The target was single-stranded DNA-binding protein from Nocardiaceae: MAEAPDPDRENPAAYEVLSERDFALLVKDPDSAVGRKIVLFGVVTQFDAATGTRQFRADTGPIQLESAYAYNQNTAVEARDAALVADVVEDDVVKMYVEVGGSVSYDTQIGGRTTVPGVIVNMIEIVD

The starting nanobody, numbered sequentially along the chain, was: EVQLVESGGGLVQAGGSLRLSCVASGITRSGNFMAWYRQPPGNERDWVATIGTGSERYADSVKGRFTVSRDNAKNTLYLQMNSLEPEDTATYYCWDLRRDIWGQGTLVTVSS

Every structure here, like every gain, loss or tie, was a computational estimate rather than a measurement.

## Variant 1: F33L

In the starting design, the first template, F33 of CDR1 lay against target L84 and M123 and made a backbone hydrogen bond to target E125. F33L made the predicted interaction weaker. The variant could not be placed reliably on the target, so a loss of hydrophobic packing in this background is only a guess.

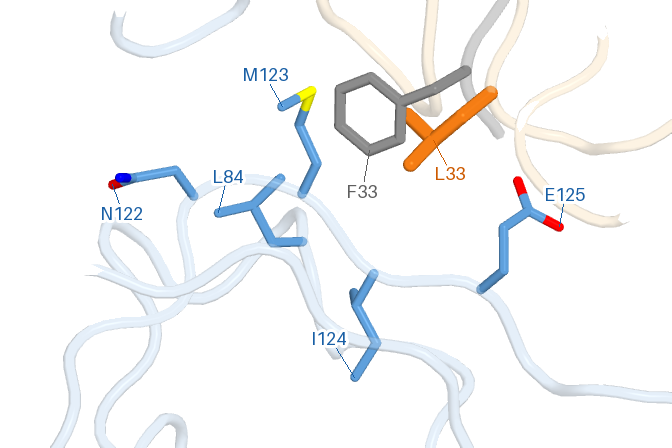
F33L near target L84, M123 and E125, with the old side chain in gray, the new one in orange and target residues in blue. Here and below, any dashes link polar atoms that lie close in one sampled model; the text follows the consensus of the predictions, so the two can differ.

## Variant 2: R98H

R98 in CDR3 rested on target E125 and hydrogen-bonded to the backbone of target I126. After R98H, modelled binding deteriorated sharply. No dependable pose emerged, though histidine may have been too short to span those contacts.

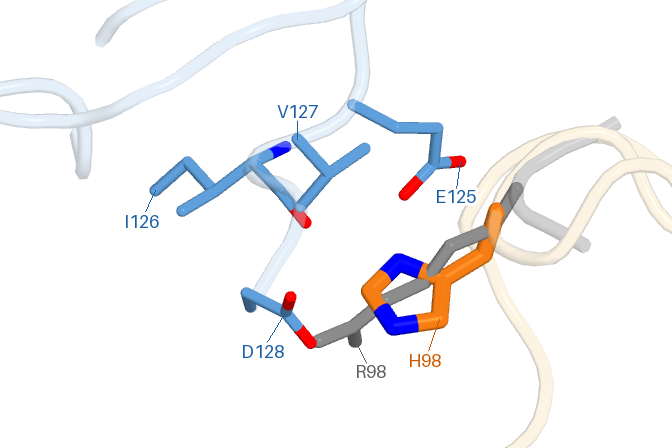
R98H beside target E125, I126 and D128.

## Variant 3: N32G/F33S/R98G

N32 and F33 in CDR1 and R98 in CDR3 all touched target E125, with F33 also covering target L84 and M123. N32G/F33S/R98G was predicted to leave the nanobody a far poorer binder than the template. Its placement was uncertain. Removing so much side chain probably stripped away packing, but no single swap can be blamed.

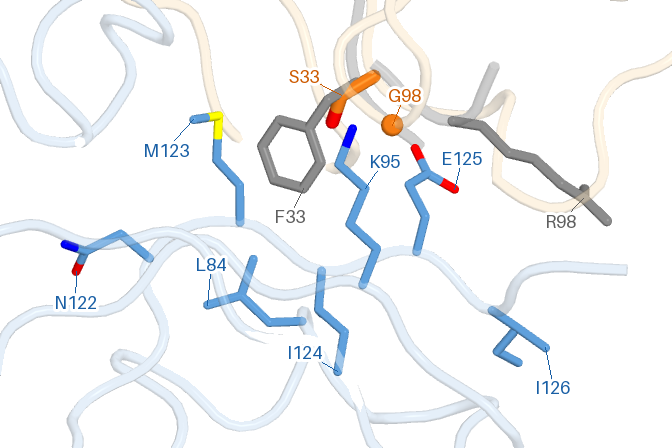
F33S and R98G laid onto the template's pose, near target L84, M123, E125 and I126.

## Variant 4: R29K/T50S/L97F

R29 in CDR1 had no consistent contact, T50 in CDR2 hydrogen-bonded to the backbone of target E10, and L97 in CDR3 sat against target Y97, M123 and E125. With R29K/T50S/L97F, the complex was expected to be much less stable. There was no trustworthy pose to explain why or to separate the swaps.

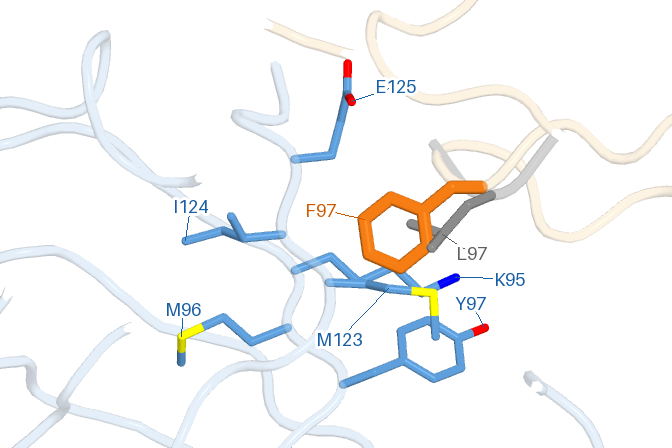
L97F among target Y97, M123 and E125.

## Variant 5: R57F

R57 in CDR2 lay along target E10 and formed a salt bridge with it. Carrying R57F, the binder was predicted to attach far more firmly, and this became the template.

F57 still leaned on target E10, and the binder's framework Y37 gained a hydrogen bond to target N11. An exposed salt bridge often earns little because both charges are already well hydrated, so a flat ring against the glutamate's carbon atoms may have been worth more.

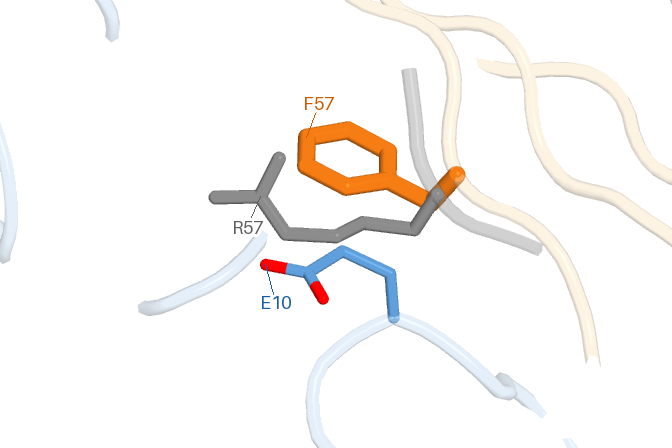
R57F next to target E10.

## Variant 6: L97S

In the new template, binder L97 touched target P12, Y97 and M123, with a backbone hydrogen bond to target K95. L97S weakened the computed interaction. Serine kept the backbone bond and hydrogen-bonded to target E125, but leucine's hydrophobic contacts were gone. Binder F33 also lost its bond to target E125, and R98 moved its salt bridge from target D128 to E125. The new polar contacts apparently did not cover the losses here.

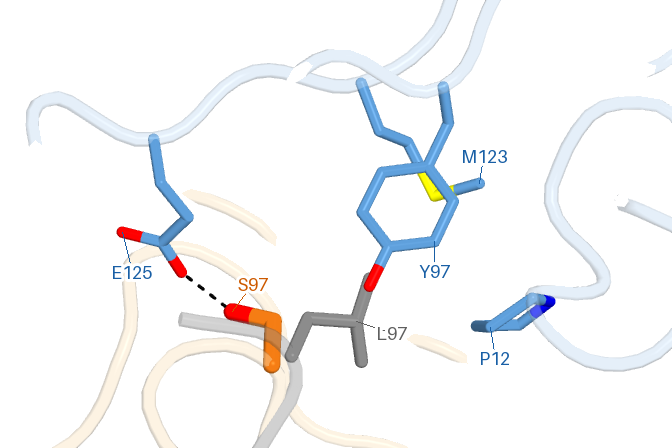
L97S with target P12, Y97, M123 and E125.

## Variant 7: F33L/G52V/L97S

Binder F33 covered target L84 and M123, L97 met target P12, Y97 and M123, and G52 in CDR2 had no regular partner. After F33L/G52V/L97S, predicted binding improved, and all three swaps entered the template.

L33 settled on target Y97 and M123, S97 hydrogen-bonded to target Y97 and E125, and V52 just grazed target I124. Binder W95 also reached target Y97, while R98 lost its bond to target I126. F33L and L97S had each hurt alone, which suggests that their effects depended on their neighbours, though no one swap can take the credit.

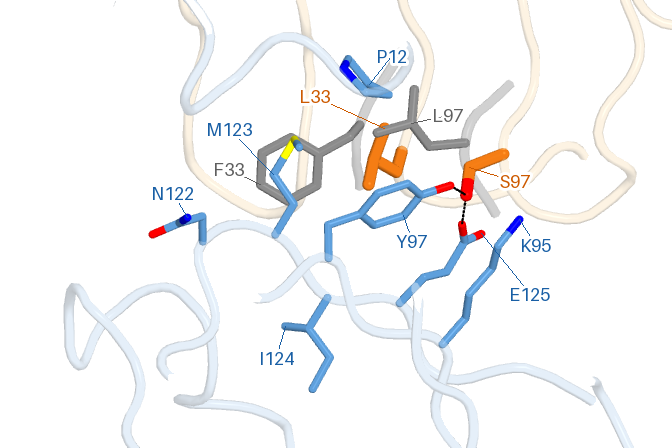
L97S and F33L around target K95, Y97, M123 and E125.

## Variant 8: W95I

W95 in CDR3 lay against target P12 and Y97. Against the template, W95I was predicted to give a much poorer binder. Isoleucine made no lasting contact, and hydrogen bonds from binder N32 to target E125 and binder S97 to target Y97 disappeared, although L33 picked up contacts. The broad indole probably covered a surface that isoleucine could not reach.

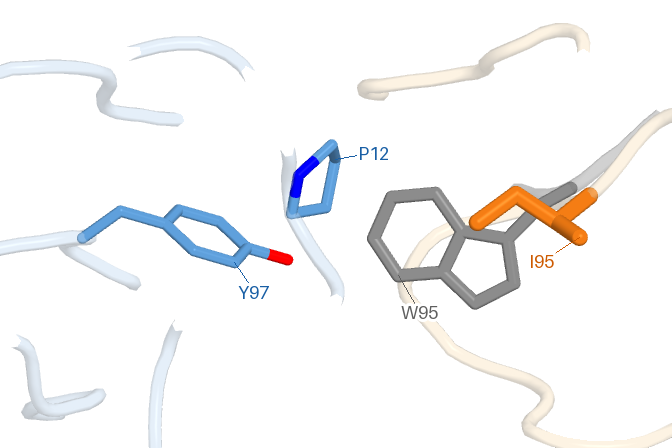
W95I facing target P12 and Y97.

## Variant 9: F57V/S97Y/R98K

Binder F57 rested on target E10, S97 bonded to target K95, Y97 and E125, and R98 only brushed target E125, I126 and D128. With F57V/S97Y/R98K, the modelled complex was far less stable. No pose was convincing, so losing the ring at binder position 57 and crowding position 97 both remain possibilities.

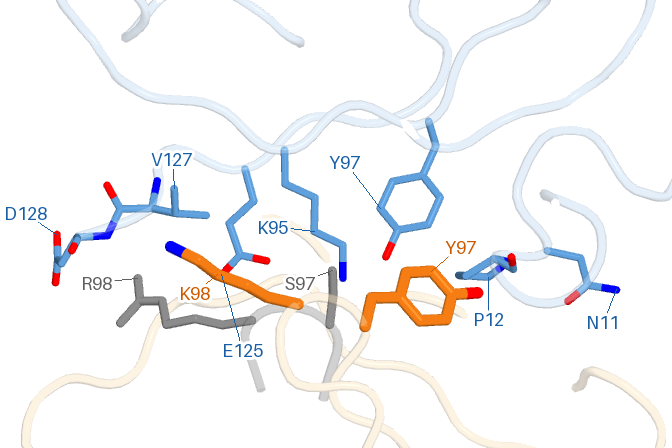
S97Y and R98K laid onto the template's pose, near target K95, Y97, E125 and D128.

## Variant 10: R98W

Binder R98 made only glancing contact with target E125, I126 and D128. Carrying R98W, the binder was expected to attach about as firmly as before, and the template kept arginine. Tryptophan spread over target Q64, V94, K95, E125 and V127, but binder W95 came off target Y97. The gains and losses may have cancelled, so a wider footprint was no guarantee of progress.

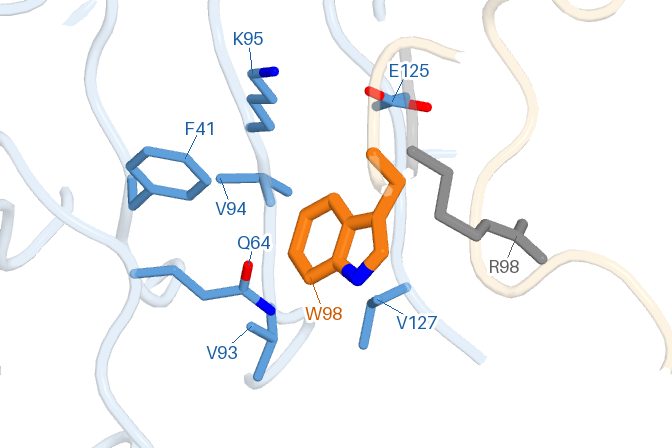
R98W among target Q64, V94, K95, E125 and V127.

## Variant 11: F57I

The ring of binder F57 sat against target E10. Relative to the template, F57I made the predicted interaction weaker. Isoleucine still touched that glutamate, while binder W95 lost target Y97. Since phenylalanine also beat arginine, its flat aromatic shape probably mattered beyond simple hydrophobicity.

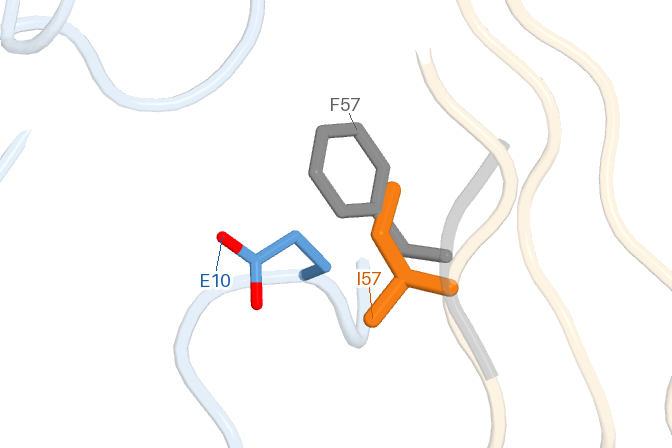
F57I beside target E10.

## Variant 12: N32S

N32 in CDR1 touched target E125 and bonded to it through the backbone. Computed binding after N32S remained comparable, and the swap was not kept. Serine scarcely reached target E125, but neighbouring L33 gained a backbone bond and packing there, which may have compensated. Binder W95 again slipped off target Y97.

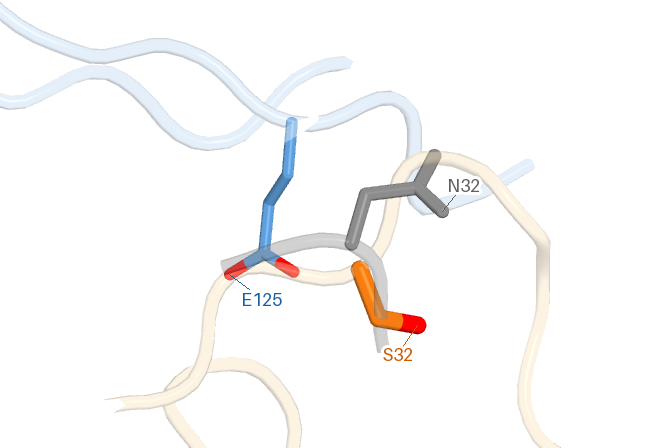
N32S next to target E125.

## Variant 13: L33F

Binder L33 lay on target Y97 and M123, and L33F restored the starting residue. This was predicted to leave a far poorer binder. Phenylalanine touched target P12 and I124 as well, but binder S97 lost its hydrogen bonds to target K95 and Y97. The ring that suited the starting design seemed too bulky once V52, F57 and S97 were in place.

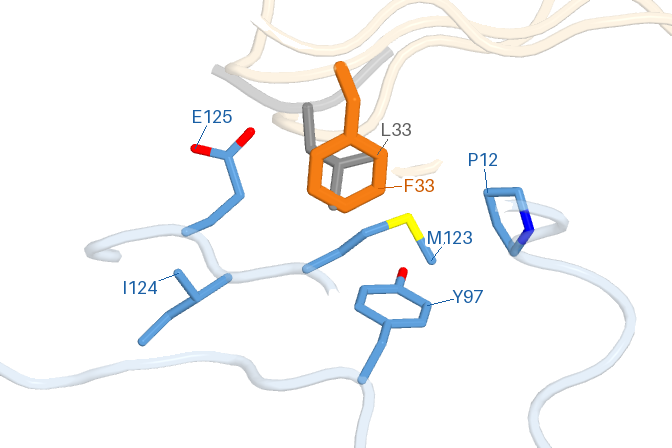
L33F with target P12, Y97, M123 and I124.

## Variant 14: S55L

S55 in CDR2 had no persistent contact with the target. With S55L, the complex was expected to be more stable, and it became the template.

Leucine reached target D81, A83 and L84, and binder V52 joined it on L84. Binder L33 and framework W47 gained hydrogen bonds to target E125 and E10 respectively, while S97 lost its bond to target Y97. The likely benefit was covering a hydrophobic helical patch that serine had left unused.

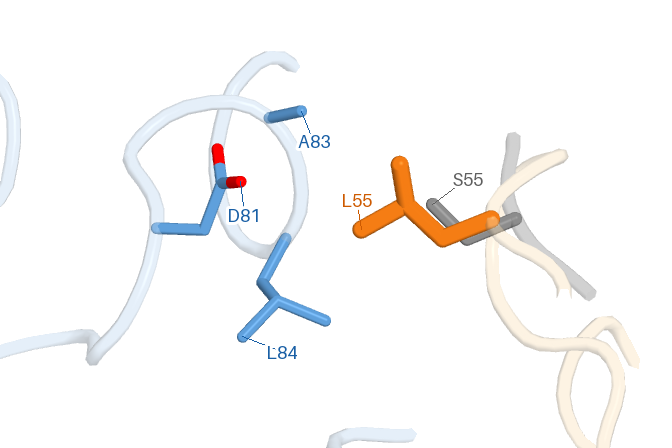
S55L alongside target D81, A83 and L84.

## Variant 15: S97V

Binder S97 now held only a backbone hydrogen bond to target K95. Carrying S97V, the binder was predicted to attach less firmly. Valine pressed against target P12 and Y97, but the backbone bond went, as did the bond from binder W47 to target E10. Branching close to the main chain may have nudged CDR3 out of hydrogen-bonding position.

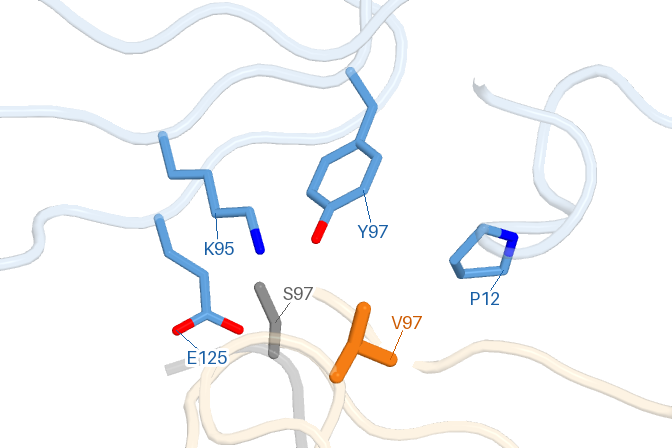
S97V near target P12, K95 and Y97.

## Variant 16: L33G/V52F/L55V

Binder L33 covered target Y97 and M123, V52 touched target L84, and L55 spanned target D81, A83 and L84. L33G/V52F/L55V weakened the modelled interaction relative to the template.

F52 took over target Y97 and M123 from position 33, and V55 no longer reached target D81. Binder R29 gained a salt bridge to target D128, but N32 and W47 lost hydrogen bonds. The rearranged packing was perhaps a poorer fit, though the swaps cannot be judged separately.

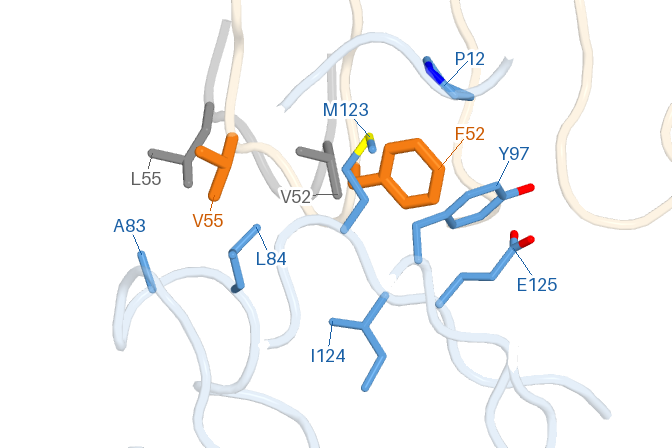
V52F and L55V with target A83, L84, Y97 and M123.

## The best design and what the predictions favored

Variant 14, carrying F33L/G52V/S55L/R57F/L97S, was the best overall, with a confidently modelled interface and far better predicted binding than the start: EVQLVESGGGLVQAGGSLRLSCVASGITRSGNLMAWYRQPPGNERDWVATIVTGLEFYADSVKGRFTVSRDNAKNTLYLQMNSLEPEDTATYYCWDSRRDIWGQGTLVTVSS

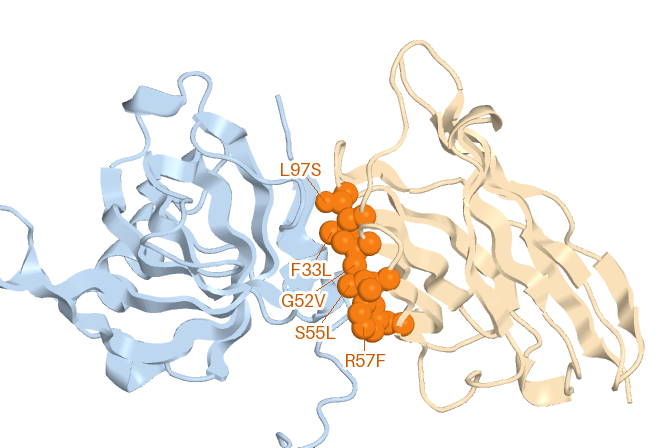
The whole final complex, with the target in pale blue, the binder in pale orange and side chains that differ from the start as orange spheres.

Around target E10 to A13, the predictions favored an aromatic ring at binder position 57, over arginine or isoleucine, and tryptophan at 95 against target P12 and Y97. Binder Y37, W47 and T50 supplied hydrogen bonds to that stretch, though none was tested alone. On target A83 and L84, the predictions favored a hydrophobic side chain with leucine's reach at binder position 55, with V52 alongside.

Along the target strands bearing K95, Y97, M123 and E125, the preferred arrangement paired binder L33 with a small S97, both making backbone hydrogen bonds. That preference appeared only when they were combined with V52. Binder position 32 accepted asparagine or serine, and 98 accepted a large side chain, arginine or tryptophan.

The predictions argued against isoleucine at binder position 95, histidine at 98, valine at 97, and phenylalanine at 33 once its neighbours had changed. Extra packing did not pay when it cost the backbone bond to target K95.